Researcher: How can a binder cover a long, greasy stretch of helices and also satisfy the polar and charged groups at its ends? That is the problem posed by ergosterol biosynthetic protein 28, from saccharomyceta. The binder is a 90-residue miniprotein that meets it with two helices.

Target sequence: MLGYFESILPYTNGGKLPYWLLFISVVSIFNSVQTYQNINLTKRVYEKNPNQVSPLSARTFGTWTLITSIVRFYGAYYLQNKQIYELTQFTFAIAAWHFLSEWLYFGTCKLGKGLSGPLIVSSVSLVWMYLQKDFYVN

Starting binder: EETKLLIKTLIKVLILQTILQEAQDIKEETMDDKKKAIKATAKDPKEIKKKIKEVEKVEDKAEKIIDDLMDGINGMMLKLMLFLFKDWKP

The two are predicted to dock like this:
């Protein structure tokens, strides 16, 4: 069992960023499905004004989450490709921008457990990819 | 080692996310319905206020459990991130 999972993991070339990208892509796919089931977890992300979360807005949030997870999944396996690397970086930059703006400007989020996870993940991943680009990209 | 931690953390996070969703769903469906029923059936303002307070105590306990689940998920993700990052060199 463990040996099979090791055979399907992305090629790391000594770096661990592909493992991280794969992990967050799978978790994000799971989260995107949850937004289609109901709005309850989406309201915890936008906990300062959860009344703005509707079934449609939650599904839109989940659809955005799904497309970013697909990009990050490709990123996990194709980090040598400059265009894929940069596209993956953009998904983190856009996520960081969204959550920062909803917290500091639009007022739908507050610095709580629902926001801090996504914000930290997107911000740290963005910095991580910026610092290690020359290591992965041919 | 990294592979074992990766798979173990993924499984735990997905399980906890499922439990978190179920806990939040139960809280939303149950507590709002109880408050509405109390307001619809009781007419004494003192009794209504007392019964709503009792529902809110249970709701606060449920919220604490949900917060602990979120802390657990966030903590495991952070631990994995730091473990994978520790050997990083530009």
């Amino acid at each position: 069992m463990l040996g099979y999972f090791e055979s399907i993991l992305p090629y790391t070339n000594g770096g661990k960023l592909p493992y991280w990208l794969l992990f967050i892509s799978v978790v994000s796919i799971f989260n995107s499905v949850q937004t289609y089931q109901n709005i309850n977890l989406t309201k915890r992300v936008y906990e300062k004004n959860p009344n703005q979360v509707s079934p449609l807005s939650a599904r839109t949030f989940g659809t955005w989450t799904l497309i970013t997870s697909i990009v990050r999944f490709y990123g996990a396996y194709y980090l040598q490709n400059k265009q894929i690397y940069e596209l993956t970086q953009f998904t983190f930059a856009i996520a960081a921008w969204h959550f920062l703006s909803e917290w500091l400007y639009f007022g739908t989020c507050k610095l709580g457990k629902g926001l801090s996870g996504p914000l930290i993940v997107s911000s740290v991943s963005l910095v991580w990819m910026y610092l290690q680009k020359d290591f992965y990209v041919n | 080692e990294e592979t074992k931690l990766l798979i173990k953390t993924l499984i735990k996070v997905l399980i906890l996310q499922t439990i978190l969703q179920e806990a939040q769903d139960i809280k939303e469906e149950t507590m709002d319905d109880k408050k509405k029923a109390i307001k619809a059936t009781a007419k004494d303002p003192k009794e209504i206020k007392k019964k709503i307070k009792e529902v809110e105590k249970v709701e606060d306990k449920a919220e604490k459990i949900i917060d602990d689940l979120m802390d657990g998920i966030n903590g495991m993700m952070l631990k994995l991130m730091l473990f994978l990052f520790k050997d990083w060199k530009p």

Modeller: Every structure and change in binding here is a computational prediction, not an observation.

Researcher: The starting binder is the current lead. What happens with glutamate 28 to isoleucine and lysine 89 to glycine?

Modeller: Glu28, in the first helix, forms a salt bridge with target Lys43, and Lys89, in the tail, has a backbone hydrogen bond with target Gln132. Predicted binding is about the same, so the lead stays. Ile28 rests against target Asn40 and Gly89 hardly reaches Gln132, suggesting that neither original bond is essential.

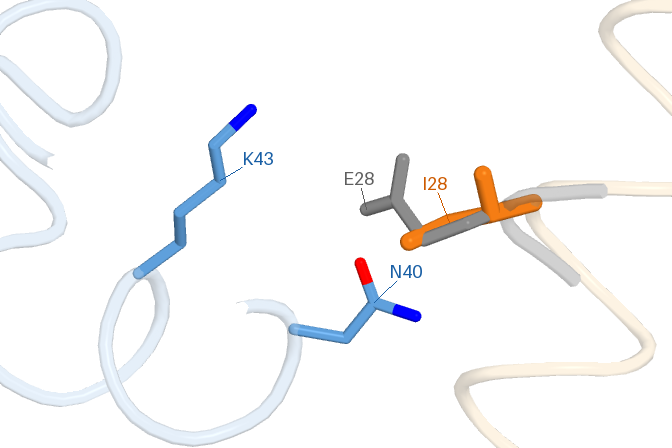
Glutamate 28 to isoleucine, with the old side chain gray, the new one orange, and target Asn40 and Lys43 blue. In every panel, a dashed line is a polar contact in that particular model; only those that persist from model to model count as bonds in the text.

Researcher: And valine 13 to leucine with methionine 81 to leucine?

Modeller: Val13 touches target Val27, while Met81, in the second helix, lies against target Trp20 and Val124. The calculation disfavors the pair. Both leucines keep those partners and Leu81 adds target Trp128, but hydrogen bonds to target Gln34 disappear. The new shapes may fit less well, though the contacts give no clear explanation.

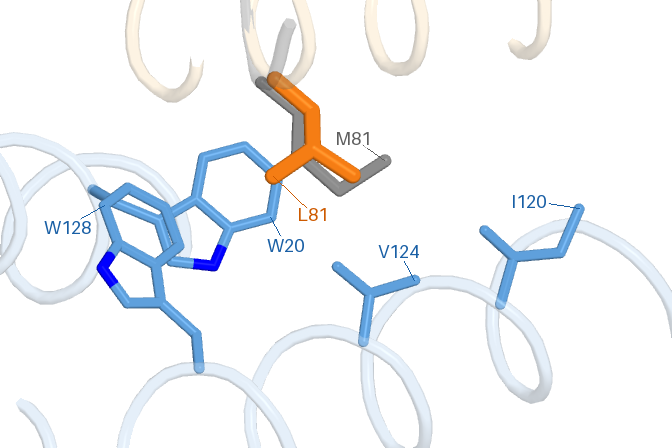
Methionine 81 to leucine, with target Trp20, Ile120, Val124 and Trp128.

Researcher: What about leucine 6 to isoleucine, glutamine 17 to arginine, glutamine 21 to threonine and isoleucine 66 to tryptophan?

Modeller: Leu6 covers target Tyr19 and Phe23, Gln17 meets target Phe30 and Gln34, Gln21 bonds to target Gln34 and Gln37, and Ile66 touches target Arg44. Predicted affinity falls. Ile6 loses Phe23, Arg17 trades Phe30 for target Asn31, and Thr21 loses Gln37. Trp66 stays on Arg44, whose salt bridge to binder Asp67 breaks. Reduced aromatic coverage may contribute, but no substitution is isolated.

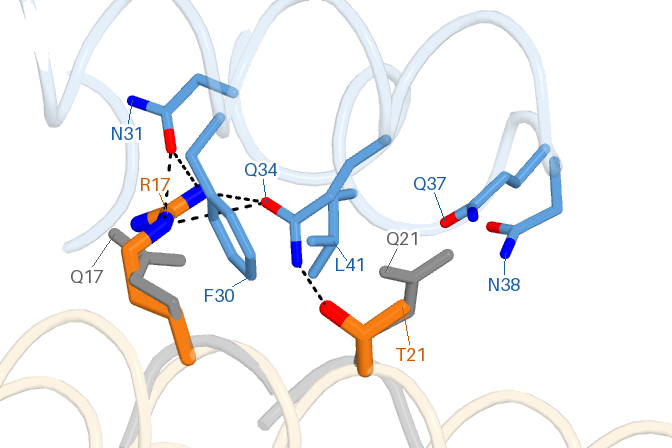
Glutamine 17 to arginine and glutamine 21 to threonine, with target Phe30, Asn31, Gln34, Gln37 and Leu41.

Researcher: How does leucine 6 to valine with leucine 84 to glutamate fare?

Modeller: Leu6 sits on those same two rings, and Leu84 lies against target Lys16, Tyr19 and Trp20. This candidate is less likely to bind, by the model. Val6 scarcely reaches its rings, and Glu84 touches target Lys16 and Trp128 but leaves Tyr19 and Trp20. Lost hydrophobic contact probably outweighs a new salt bridge from binder Asp87 to Lys16.

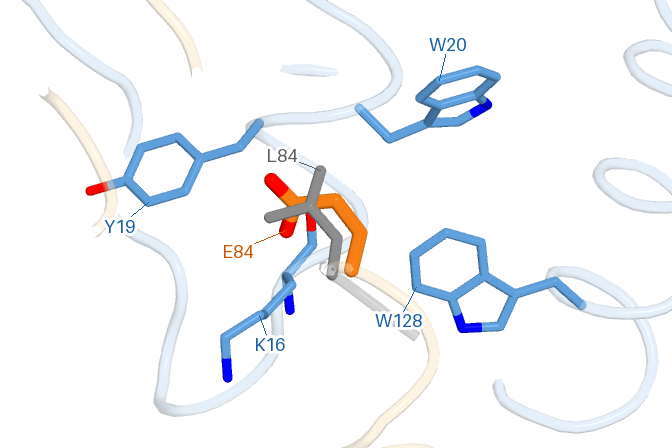
Leucine 84 to glutamate, with target Lys16, Tyr19, Trp20 and Trp128.

Researcher: What does tryptophan 88 to methionine do?

Modeller: Trp88, in the tail, leans on target Leu131 and Gln132. Predicted affinity holds level. Met88 contacts target Trp128 and Gln132, so the large indole appears replaceable.

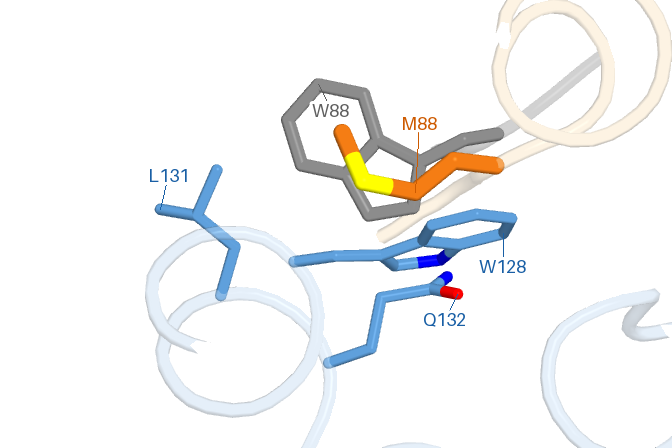
Tryptophan 88 to methionine, with target Trp128, Leu131 and Gln132.

Researcher: And threonine 9 to proline with glutamine 17 to glycine?

Modeller: Thr9 touches target Phe23, and Gln17 meets target Phe30 and Gln34. The combination is computed to be unfavorable. Pro9 only grazes Phe23, and Gly17 has no lasting partner. Both residues tend to destabilize helices, which may compound the lost contacts.

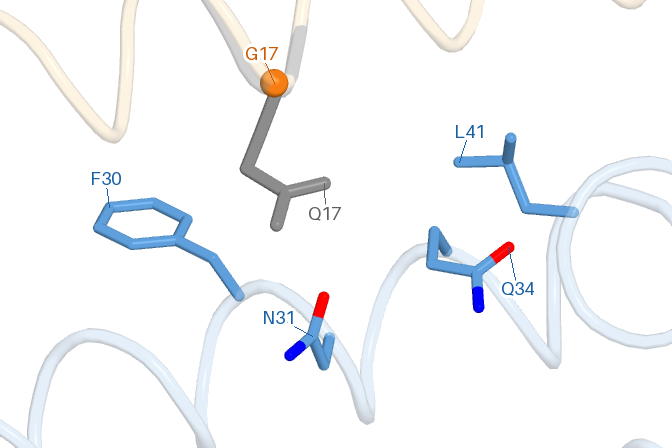
Glutamine 17 to glycine, with target Phe30, Asn31, Gln34 and Leu41.

Researcher: What about threonine 9 to isoleucine with leucine 20 to alanine?

Modeller: Thr9 rests on target Phe23, and Leu20 on target Leu41. Predicted binding is weaker. Ile9 keeps its partner, whereas Ala20 nearly loses Leu41. Shortening that leucine is a plausible cause, though the effects are not separated.

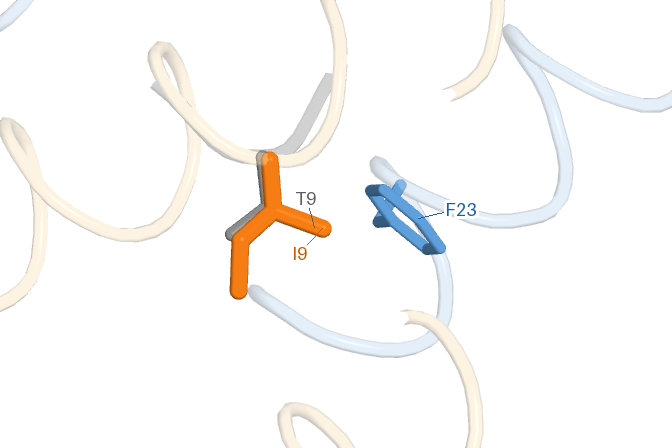
Threonine 9 to isoleucine, beside target Phe23.

Researcher: How about threonine 18 to leucine?

Modeller: Thr18 only skims target Phe30 and Gln34. The calculation shows no real preference. Leu18 settles against Phe30 while binder Gln17 and Gln21 lose their bonds to Gln34, perhaps an even exchange.

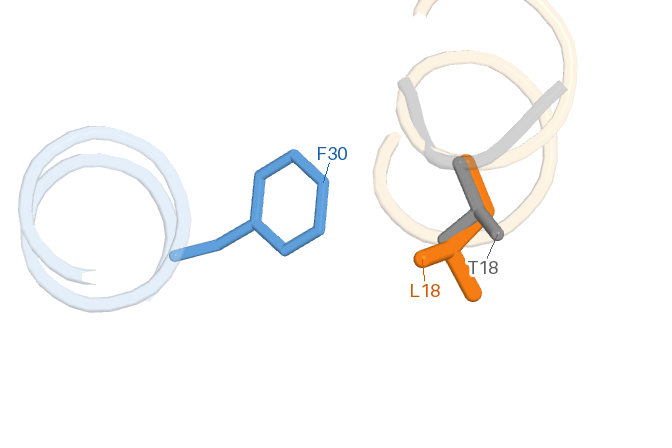
Threonine 18 to leucine, beside target Phe30.

Researcher: And aspartate 71 to glutamate?

Modeller: Asp71, in the second helix, forms a salt bridge with target Lys113. Predicted binding hardly changes. Glu71 touches the lysine without the bridge, so that charge pair may contribute little.

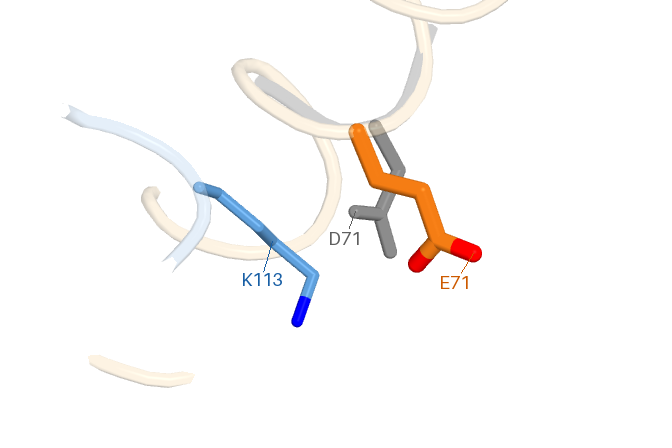
Aspartate 71 to glutamate, beside target Lys113.

Researcher: What comes of glutamate 2 to aspartate?

Modeller: Glu2 lies against target Lys16 and Tyr19, pairing with the lysine's charge. Predicted affinity is similar, and the starting binder remains the current lead. Asp2 keeps the salt bridge but gives up the packing. Binder Thr3 now meets target Glu6 and Tyr19, which may compensate.

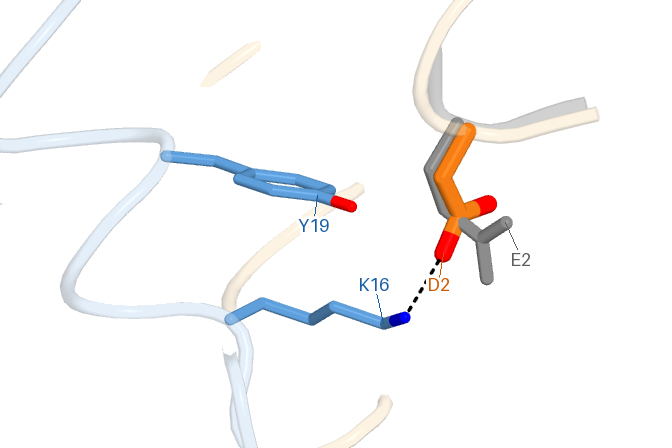
Glutamate 2 to aspartate, with target Lys16 and Tyr19.

Researcher: What about methionine 70 to tyrosine?

Modeller: Met70, in the second helix, contacts target Arg44 and Lys113. The substitution is favored by the calculation, and this candidate becomes the current lead. Tyr70 keeps both partners and adds target Gly114. Its broad ring probably covers the long basic side chains and the space beside glycine better, even though binder Asn74 loses a hydrogen bond to the Lys113 backbone.

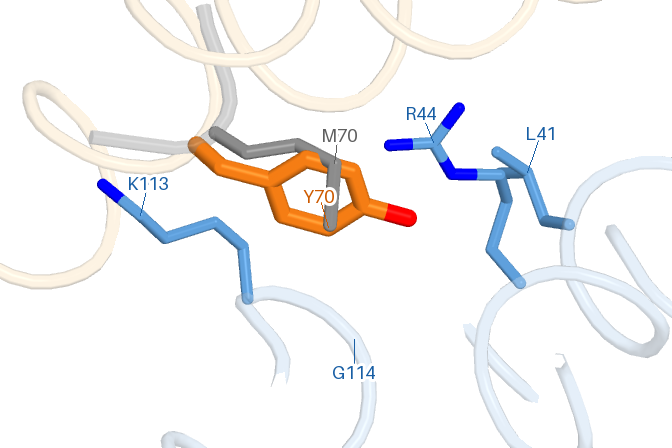
Methionine 70 to tyrosine, with target Leu41, Arg44, Lys113 and Gly114.

Researcher: With Tyr70 in place, what does leucine 6 to asparagine do?

Modeller: Leu6 spans target Tyr19 and Phe23. Predicted affinity falls. Asn6 makes a hydrogen bond to the Tyr19 backbone but no longer covers either ring. This lone substitution suggests that a polar bond cannot replace the hydrophobic fit here.

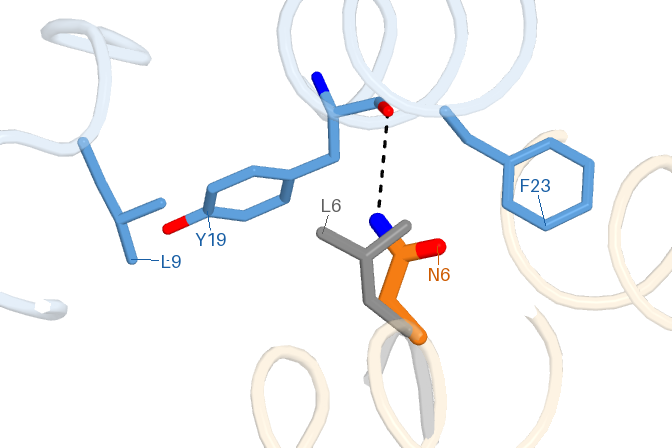
Leucine 6 to asparagine, with target Leu9, Tyr19 and Phe23.

Researcher: And lysine 89 to asparagine?

Modeller: In this lead, Lys89 only brushes target Gln132 and Phe135. The candidate is about as likely to bind, by the model. Asn89 finds no steady partner, and there is presumably little to lose.

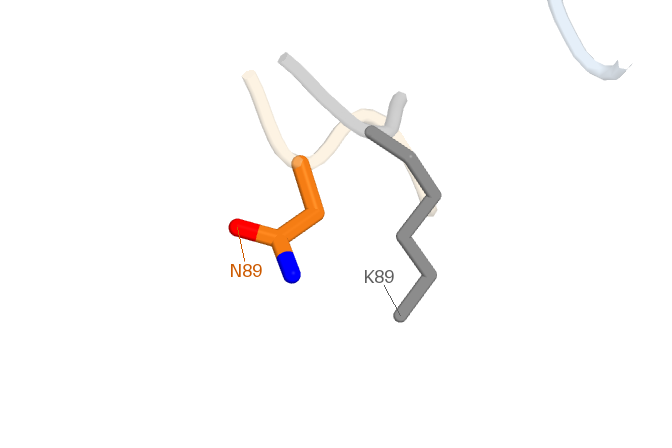
Lysine 89 to asparagine, with no target residue near enough to be drawn.

Researcher: How does phenylalanine 85 to methionine with tryptophan 88 to aspartate fare?

Modeller: Phe85 touches target Trp128, and Trp88 touches target Gln132. Predicted binding is stronger, so both substitutions join the current lead. Met85 reaches target Val124 as well as Trp128. Asp88 hydrogen-bonds to the target's Lys16 backbone, Trp128 and Tyr136. A carboxylate suits such a cluster of donors and may explain the gain, but Met85 could share the credit.

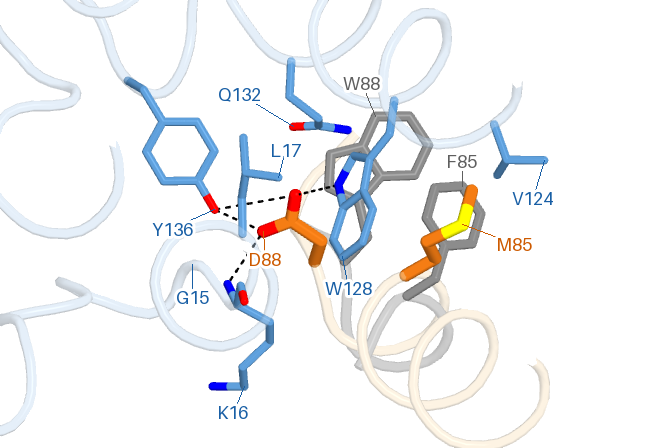
Tryptophan 88 to aspartate and phenylalanine 85 to methionine, with target Lys16, Val124, Trp128, Gln132 and Tyr136.

Researcher: What about aspartate 67 to threonine?

Modeller: Asp67 forms a salt bridge with target Arg44 and touches target Lys113. The change is computed to be roughly neutral and is not kept. Thr67 retains only the lysine contact. Binder Glu63 also pairs with Arg44, which may cushion the loss.

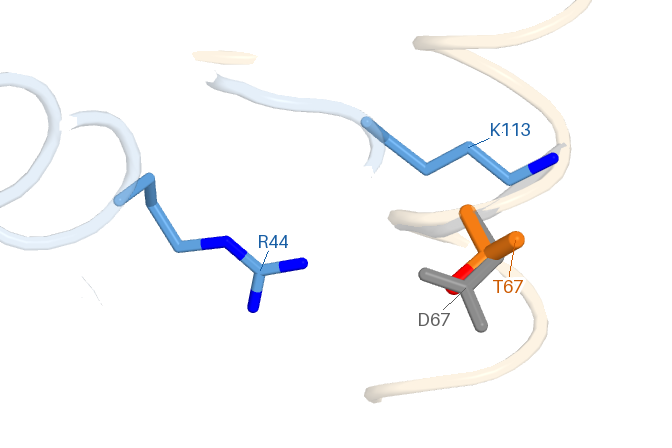
Aspartate 67 to threonine, with target Arg44 and Lys113.

Researcher: And glutamate 2 to isoleucine, isoleucine 7 to leucine, glutamate 63 to asparagine and methionine 81 to alanine?

Modeller: Glu2 and Glu63 form salt bridges with target Lys16 and Arg44, respectively. Ile7 touches target Phe5, and Met81 meets target Trp20, Val124 and Trp128. Predicted affinity rises, and all four enter the current lead. Ile2 lies against target Lys16 and Tyr19, and Leu7 against target Leu2 and Phe5. Asn63 hardly reaches Arg44, and Ala81 keeps only Trp20. Binder Leu6 also gains Phe5, and binder Val13 gains target Phe23. Better hydrophobic seating of the first helix may outweigh the losses, which include the hydrogen bonds to target Gln34, but no single substitution can be credited.

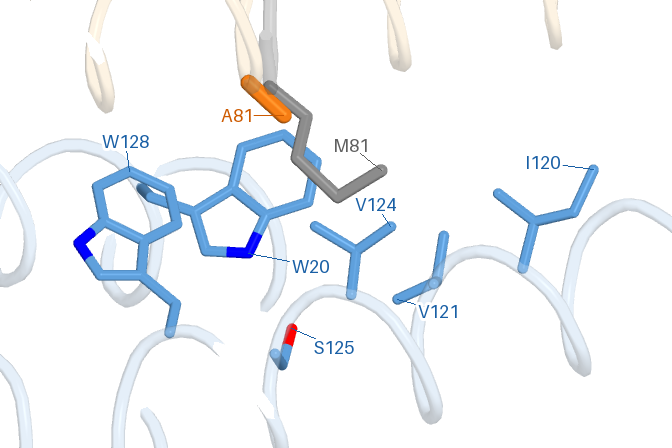
Methionine 81 to alanine, with target Trp20, Ile120, Val121, Val124 and Trp128.

Researcher: What does lysine 89 to asparagine do in this background?

Modeller: Here Lys89 has a backbone hydrogen bond with target Gln132 and rests on target Phe135. Predicted binding is essentially unchanged, so lysine stays. Asn89 drifts almost clear of both, suggesting that these contacts matter little.

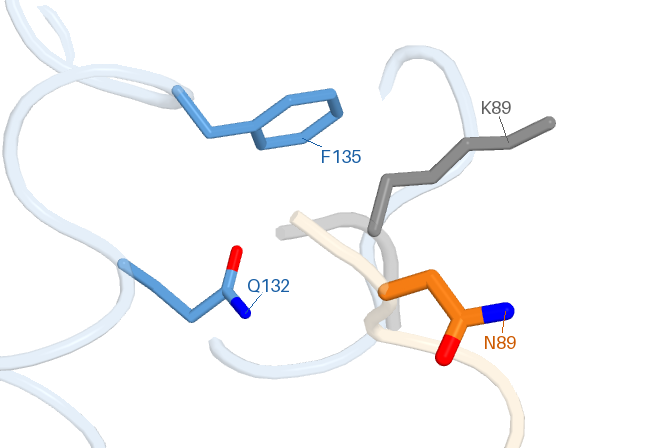
Lysine 89 to asparagine, with target Gln132 and Phe135.

Researcher: How about threonine 3 to glutamate with glutamine 24 to glutamate?

Modeller: Thr3 touches target Phe5, Glu6 and Leu9. Gln24 lies against target Asn40, Leu41 and Arg44, hydrogen-bonding to the arginine. The calculation favors neither version, and the lead stands. Glu3 bonds to target Tyr19 but sits near the like charge of Glu6. Glu24 gains a salt bridge with Arg44, while binder Glu28 loses its bridge to target Lys43. These effects may cancel.

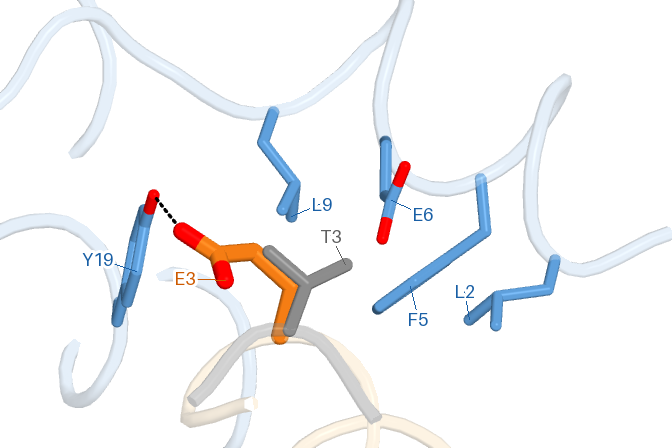
Threonine 3 to glutamate, with target Leu2, Phe5, Glu6, Leu9 and Tyr19.

Researcher: Which design is best overall?

Modeller: The current lead, carrying Ile2, Leu7, Asn63, Tyr70, Ala81, Met85 and Asp88. Its predicted binding is far stronger than the starting binder's, and its interface is modelled with confidence.

Final binder: EITKLLLKTLIKVLILQTILQEAQDIKEETMDDKKKAIKATAKDPKEIKKKIKEVEKVEDKANKIIDDLYDGINGMMLKLALFLMKDDKP

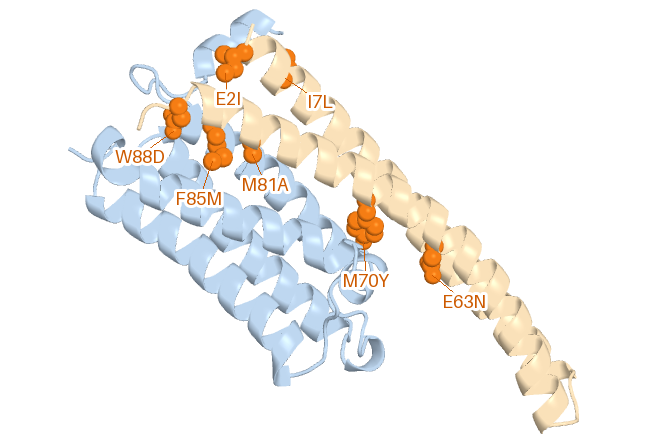
The whole final complex, with the target pale blue, the binder pale orange, and side chains that differ from the start as orange spheres.

Researcher: What does this target want from a binder?

Modeller: The predictions favor a continuous nonpolar face over the target's aromatic residues. Binder Leu6 has the clearest support, lying on target Phe5, Tyr19 and Phe23. Binder Ile2, Leu7, Leu10, Val13, Leu14 and Leu20 extend that face, while Leu80 and Leu84 cover target Trp20. Bulk is not needed everywhere, since the best design has alanine at position 81.

At the edges, they favor tyrosine at binder position 70, against target Arg44, Lys113 and Gly114. They also favor aspartate at 88 among the target's hydrogen-bond donors, together with methionine at 85. Individual salt bridges, the bonds to target Gln34 and the side chain at binder position 89 appear negotiable.

The predictions argue against a small polar residue at binder position 6. With less certainty, because the substitutions come in combinations, they also discourage valine or isoleucine there, trimming Leu20, putting a charge in place of Leu84, and placing proline or glycine within the first helix.